The target is the anaerobic ribonucleoside-triphosphate reductase-activating protein from Bacillaceae.

Target sequence: MTALNVAGVYHDSISNGEGWRSVLFVSGCPHRCKGCHNPNTWQQEFGSPYNEEEVFEQLTDNELLDGVTFSGGEPFLYTETLLPLARKIKEKGLNIWVYTGYVWEELLEHAENDLCTHQFLETIDVLVDGRFEIQKKDPSLKFRGSRNQRIIDVKASIKEGVLIELEE

Starting nanobody, numbered sequentially along the chain: EVQLVESGGGLVQPGGSLTLSCAASGFTFSTYFLAWYRQAPGKKRELVAYIMDNGYTKYMKSVKGRFTISRDNAKNSVYLQMNSLRAEDTAVYYCAAFSYSSFEPYWGQGTLVTVSS

This is the structural model for those sequences.
Amino acid sequence: MTALNVAGVYHDSISNGEGWRSVLFVSGCPHRCKGCHNPNTWQQEFGSPYNEEEVFEQLTDNELLDGVTFSGGEPFLYTETLLPLARKIKEKGLNIWVYTGYVWEELLEHAENDLCTHQFLETIDVLVDGRFEIQKKDPSLKFRGSRNQRIIDVKASIKEGVLIELEE
Amino acid sequence: EVQLVESGGGLVQPGGSLTLSCAASGFTFSTYFLAWYRQAPGKKRELVAYIMDNGYTKYMKSVKGRFTISRDNAKNSVYLQMNSLRAEDTAVYYCAAFSYSSFEPYWGQGTLVTVSS
């Protein structure tokens, strides 16, 4: 199990997915995108040690929430650690958005060979995939920084066997 | 310079009403979510209600049916109509503005509401 450090927990966000959300920012990012909004999270050691119970309470301490977003560095580095947290969040009736620097096709291929990745994908309602690309930056976009990124309906995409994007 | 300025707080008896106002400047008001928070002495600041840029509203359970959040984009203002006030509604009330493009909201300095007989 890879050690997870928490870069931050943000309690009230509308910029990290649809609706009113709490956001978990993980540390550790292999992508190291130019112009990255969170370069401190490239280093896995940044932040505080993860404690599932404390993080769950922090993320869900708001009765007006629509959901929880996983972001920061790269959440898919920590699928084994995040899976039980994601399941608790879903049991509370909250939806899950995940931001990743990987692309959907890469994650599907990885999931064929990694049960934790597969199971983590199954907890996700919406995935924002793709690295931030400064040459495609568009400040007018909601929920993504650059035009190459996609907003993916994970459950529909798994069900249909093809990528299904949500409209902005 | 961004400003959020709350007004309308005061002393009121239980069962009474107050209207809080928050006047905003320095940003494109119509594209922001607006919210009211409150903080009672010795307690954590809590979200009371919010209103989206499209007008959708949501309320905490203890105030639903008694409080109404509204916005007037022409006046760059958000309001909280508070009816049937109770002692537990006593708090400093803060206006906040949230954008799609940043993590940090703008905050007002607060207005005190005291519900006491």

All structures and binding outcomes here are computed predictions, not measurements.

The first variant is A35Y+Y59A. In the starting binder, Ala35 in CDR1 only grazes target Trp20, and Tyr59 in CDR2 only grazes target Leu64. The pair is predicted to destabilize the complex severely, so the start remains the incumbent. No reliable bound arrangement emerges. A tyrosine may be too bulky for the space around position 35, but the two changes are not tested separately.

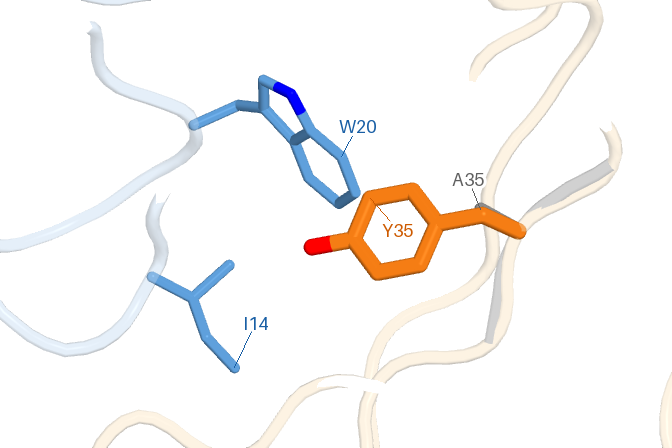
A35Y near target Ile14 and Trp20, overlaid on the incumbent's pose, with the old side chain gray, the new one orange and target residues blue. Dashes in these pictures mark polar contacts in a single prediction; the text counts only contacts that most of the models share.

Y59F removes just the hydroxyl from binder Tyr59, at the margin of target Leu64. Predicted binding is essentially unchanged, and the incumbent stays. Phe59 brushes that leucine just as lightly, which suggests the hydroxyl contributes little.

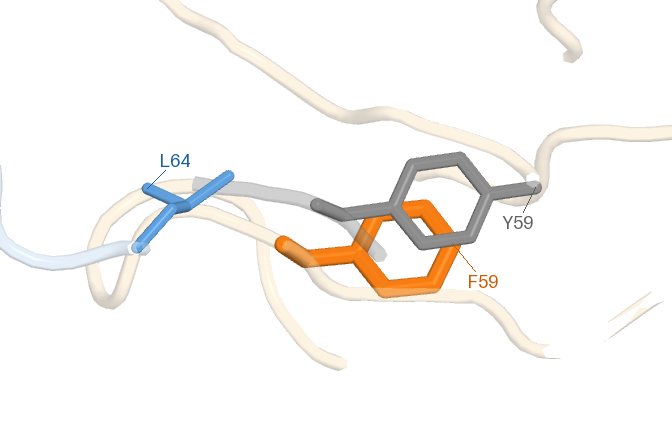
Y59F beside target Leu64.

K58I changes the neighboring CDR2 residue. Binder Lys58 lies against target Leu64, hydrogen-bonds to its backbone and forms a salt bridge with target Asp66. Predicted binding is far weaker, and Lys58 is kept. The variant cannot be placed on the target with confidence. Isoleucine is hydrophobic like the stem of lysine but has no charged tip, so the loss of the polar contacts is the likely cause.

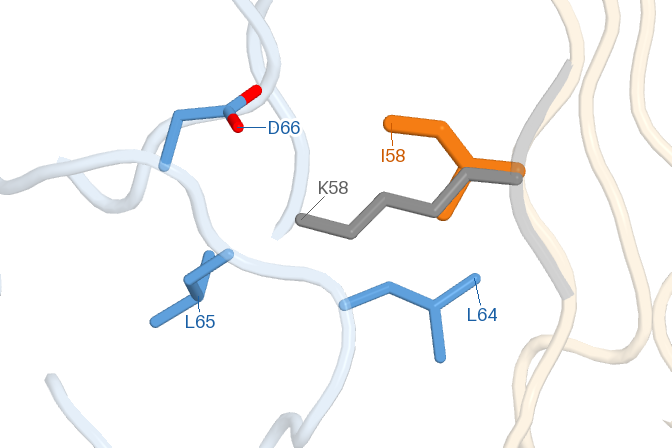
K58I overlaid on the incumbent's pose, with target Leu64, Leu65 and Asp66.

In CDR3, F103M replaces a ring that rests against target Asn16 and Phe25. The change is predicted to stabilize the complex, and this variant becomes the incumbent. Met103 keeps the contact with target Phe25 and meets Tyr10 in place of Asn16. Its flexible, sulfur-containing chain may fit against these aromatic strand residues better than a rigid ring does.

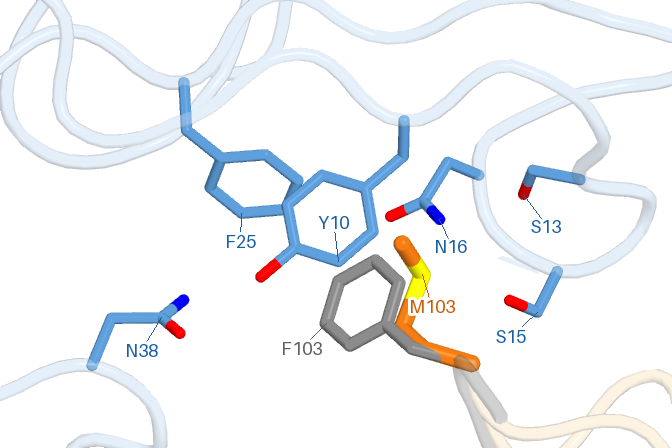
F103M among target residues including Tyr10, Asn16 and Phe25.

Y50F+F98I alters two binder residues that contact target Trp20. Tyr50 also touches target Leu64 and hydrogen-bonds to Asp66, while Phe98 also lies against target Asp12 and Ile14. Predicted binding weakens sharply, and neither change is kept. There is no dependable pose to inspect. The missing hydroxyl at 50 or the missing ring at 98 could be responsible, and this variant cannot tell them apart.

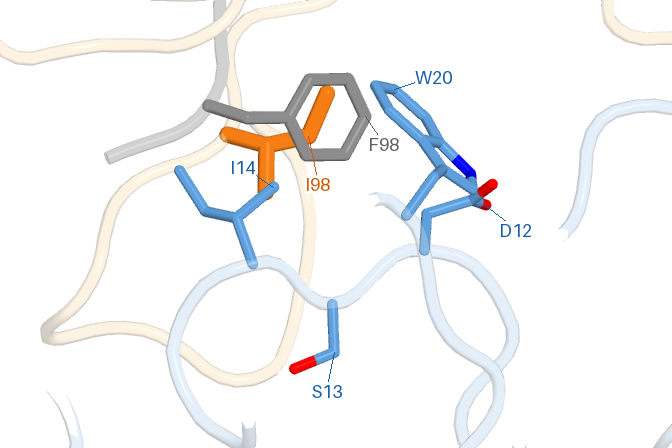
F98I with target Asp12, Ser13, Ile14 and Trp20.

F33W enlarges the CDR1 ring that sits against target Ile14 and Trp20. Predicted binding is stronger, and Trp33 joins Met103 in the incumbent. The indole retains the old contacts and extends to target Gly19. Because glycine has no side chain, it leaves backbone accessible, and the broader ring probably covers this patch more fully.

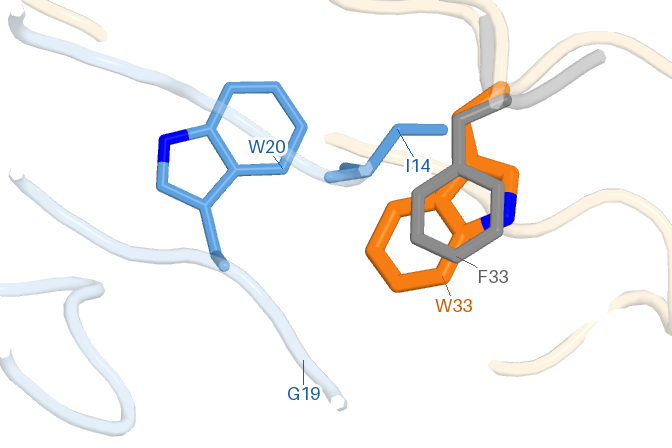
F33W with target Ile14, Gly19 and Trp20.

M52R+F98H pairs a CDR2 change with one in CDR3. Binder Met52 has no persistent contact with the target, whereas Phe98 rests on target Asp12, Ile14 and Trp20. Together the changes are predicted to stabilize the complex, and both are carried forward. Arg52 forms a salt bridge with target Glu18. His98 stays against target Ile14 and Trp20 and hydrogen-bonds to the backbone of Asp12. Each adds a plausible polar interaction, so the gain may come from either or both.

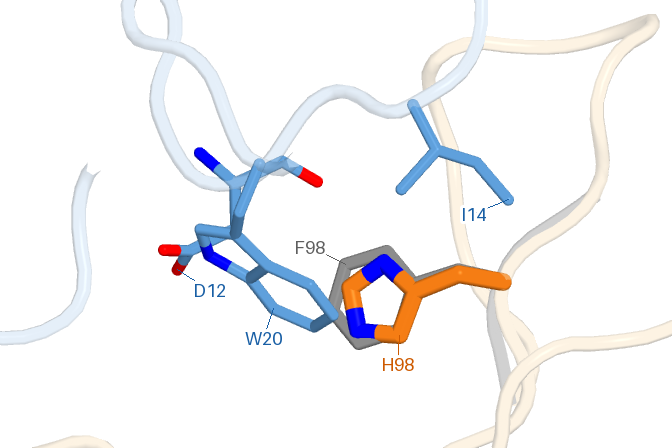
F98H with target Asp12, Ile14 and Trp20.

Next comes W33F+M103I. In the incumbent, Trp33 covers target Ile14, Gly19 and Trp20, and Met103 now touches target Asn16 as well as Tyr10 and Phe25. Predicted binding is much weaker, so the incumbent stands. Phe33 no longer reaches target Gly19, and Ile103 holds on only to target Tyr10. The smaller ring and the shorter, branched chain both give up packing, which probably explains the drop, though their shares are unknown.

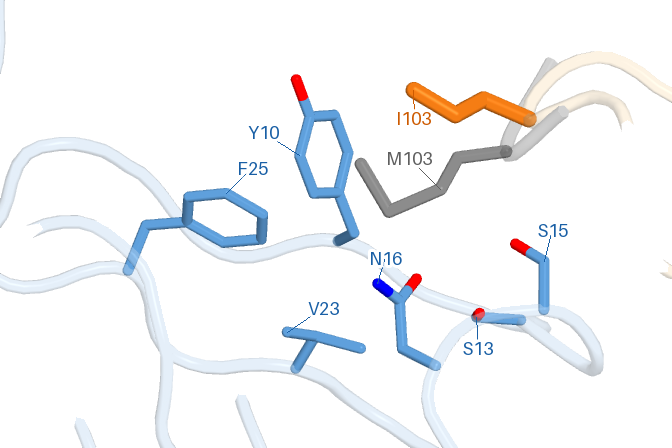
M103I among target residues including Tyr10, Asn16 and Phe25.

W33F+S99R changes the same tryptophan along with binder Ser99, which only skims target Ile14 and Ser15. This pair is predicted to destabilize the complex greatly and is set aside. Phe33 again loses target Gly19, and Arg99 engages no more than serine does. Elsewhere, binder Met103 picks up target Ser13, but binder Lys44 loses its salt bridge to target Asp61, and Lys58 its hydrogen bond to the target backbone. The smaller ring is a likely contributor, with arginine's part unresolved.

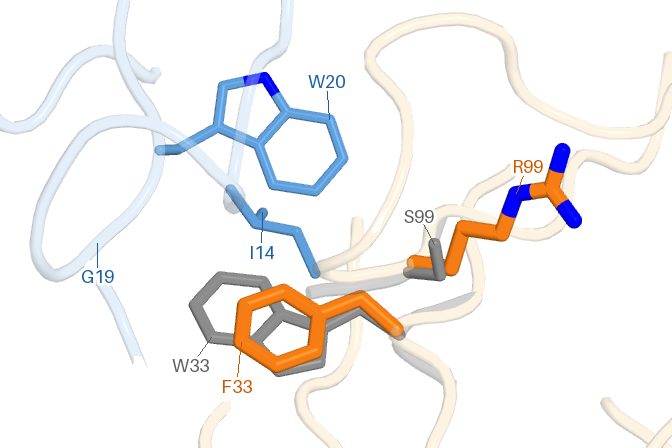
W33F+S99R, shown with target Ile14, Gly19 and Trp20.

W33M puts a flexible chain where the binder's indole spans target Ile14, Gly19 and Trp20. The result is far weaker predicted binding, and Trp33 stays. Met33 touches target Ile14 and Trp20 but misses Gly19, as phenylalanine does. With no second change involved, this suggests that the position needs a broad, flat surface and that hydrophobicity alone is insufficient.

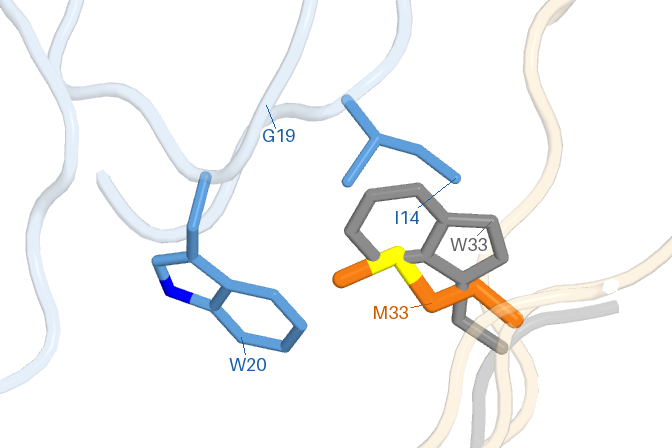
W33M with target Ile14, Gly19 and Trp20.

Y59L removes the aromatic ring of binder Tyr59, still in only glancing contact with target Leu64. Predicted binding holds about level, and the change is not adopted. Leu59 is equally peripheral. Since phenylalanine and leucine are both tolerated, neither the hydroxyl nor the ring seems important here.

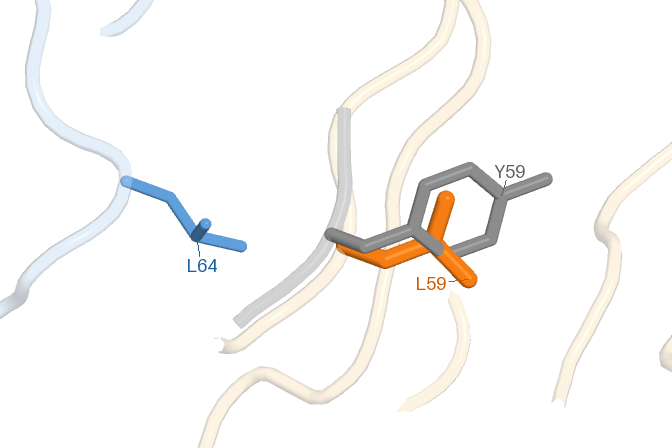
Y59L beside target Leu64.

Y50R+S99H replaces binder Tyr50 and Ser99. In this incumbent, Tyr50 lies against target Trp20 and Leu64 without its earlier hydrogen bond to Asp66, and Ser99 brushes target Ile14 and Ser15. A large destabilization of the complex is predicted, and the pair is dropped. Arg50 keeps the packing, hydrogen-bonds to the backbone of target Leu64 and forms a salt bridge with Asp66. His99 remains marginal, while binder Ser102 gains a backbone hydrogen bond to target Ser15. However, binder Lys58 loses its bond to the target Leu64 backbone, and binder Tyr100 leaves target Phe143. Arg50 may compete with Lys58 for the same partners, although an effect of His99 cannot be excluded.

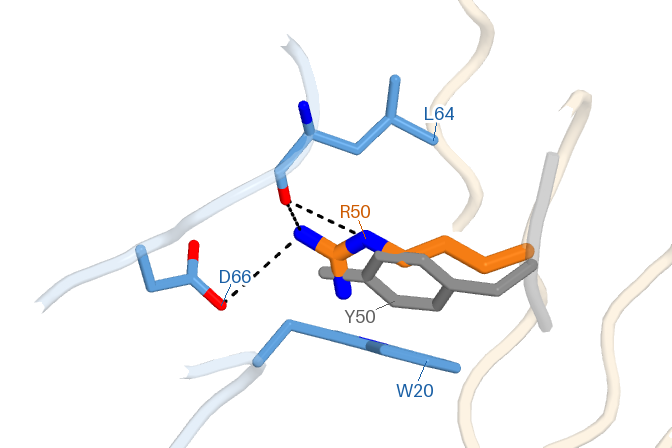
Y50R with target Trp20, Leu64 and Asp66.

Y50L swaps the tyrosine resting on target Trp20 and Leu64 for an aliphatic residue. There is no appreciable shift in predicted binding, so the incumbent keeps Tyr50. Leu50 touches the same target residues, implying that hydrophobic packing is the main job of this position in the current design.

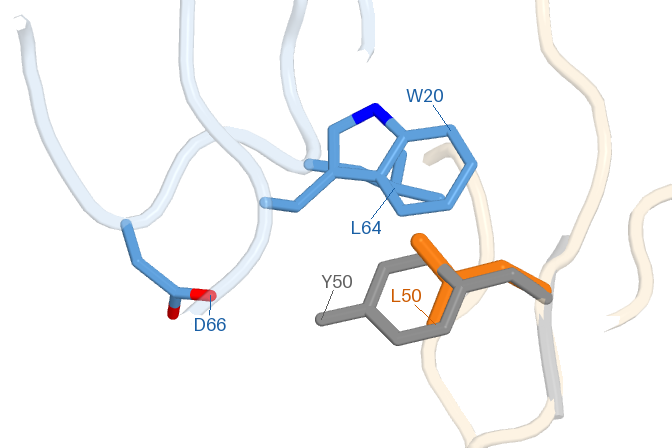
Y50L with target Trp20, Leu64 and Asp66.

S99Y places a large ring where binder Ser99 lightly meets target Ile14 and Ser15. Predicted binding is weaker, and serine is retained. Binder Tyr99, Tyr100 and Ser102 all gain backbone hydrogen bonds to target Ser15, but Tyr100 loses target Phe143 and binder Met103 loses target Phe25. CDR3 appears to shift, giving up packing that may be worth more than the new hydrogen bonds.

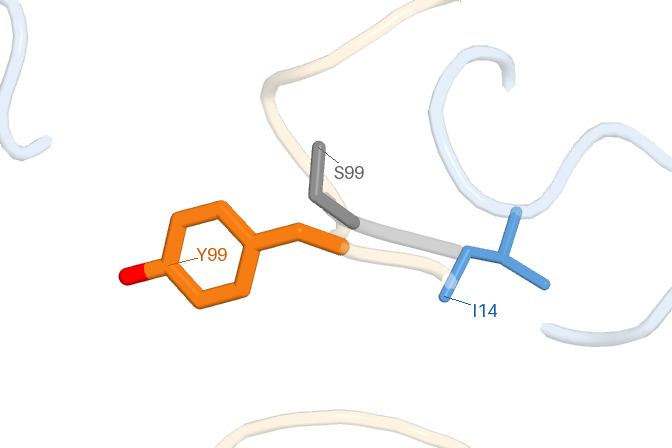
S99Y near target Ile14.

H98F+Y100A changes the residues on either side of that serine. Binder His98 hydrogen-bonds to the backbone of target Asp12 and contacts Ile14 and Trp20, while Tyr100 lies against target Ile14, Lys142 and Phe143. The pair is predicted to destabilize the complex and is not kept. Phe98 preserves the packing but lacks the hydrogen bond, and Ala100 only grazes target Ile14, Ser15 and Lys142. The salt bridge from binder Lys44 to target Asp61 also disappears. Either change could account for the decline.

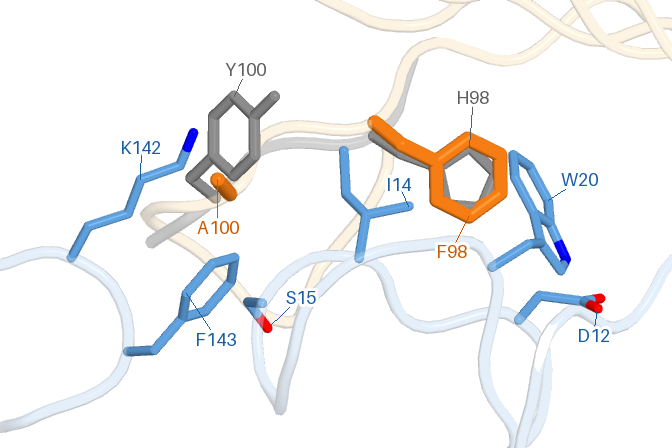
H98F+Y100A with target Asp12, Ile14, Ser15, Trp20, Lys142 and Phe143.

The best design overall carries F33W+M52R+F98H+F103M. Its predicted binding is far stronger than that of the start, and its interface is modelled with confidence.

Final sequence: EVQLVESGGGLVQPGGSLTLSCAASGFTFSTYWLAWYRQAPGKKRELVAYIRDNGYTKYMKSVKGRFTISRDNAKNSVYLQMNSLRAEDTAVYYCAAHSYSSMEPYWGQGTLVTVSS

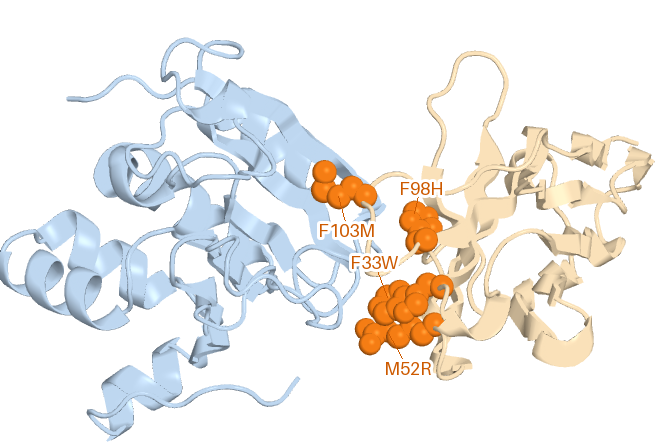
The whole final complex, with the target pale blue, the binder pale orange and the side chains that differ from the start as orange spheres.

The predictions favor a binder that covers target Ile14, Gly19 and Trp20 with tryptophan at position 33, and target Trp20 and Leu64 with tyrosine or leucine at 50. In CDR3, they favor a flexible methionine at 103 against target Tyr10 and Phe25. Tyr100, which reaches target Lys142 and Phe143, also seems worth keeping, though it is never changed alone.

Around this packing, the favored polar residues match the target's acidic side chains and exposed backbone. Binder Lys58 serves target Asp66 and the Leu64 backbone. Binder Arg52 and His98, supported as a pair, serve target Glu18 and the Asp12 backbone. The framework adds contacts that no variant probes directly: Tyr37 with target Asp12, Lys44 with target Asp61, Leu47 with target Trp20 and Leu64, and Lys61 with target Glu63.

The predictions disfavor a smaller side chain at binder position 33, isoleucine at 58 and bulk at 99, where a small serine does best. Tyrosine at 35, arginine at 50 and isoleucine at 98 or 103 are suspect, but only from paired changes. Added hydrogen bonds or salt bridges are not expected to help when they displace existing packing or the contacts of Lys58.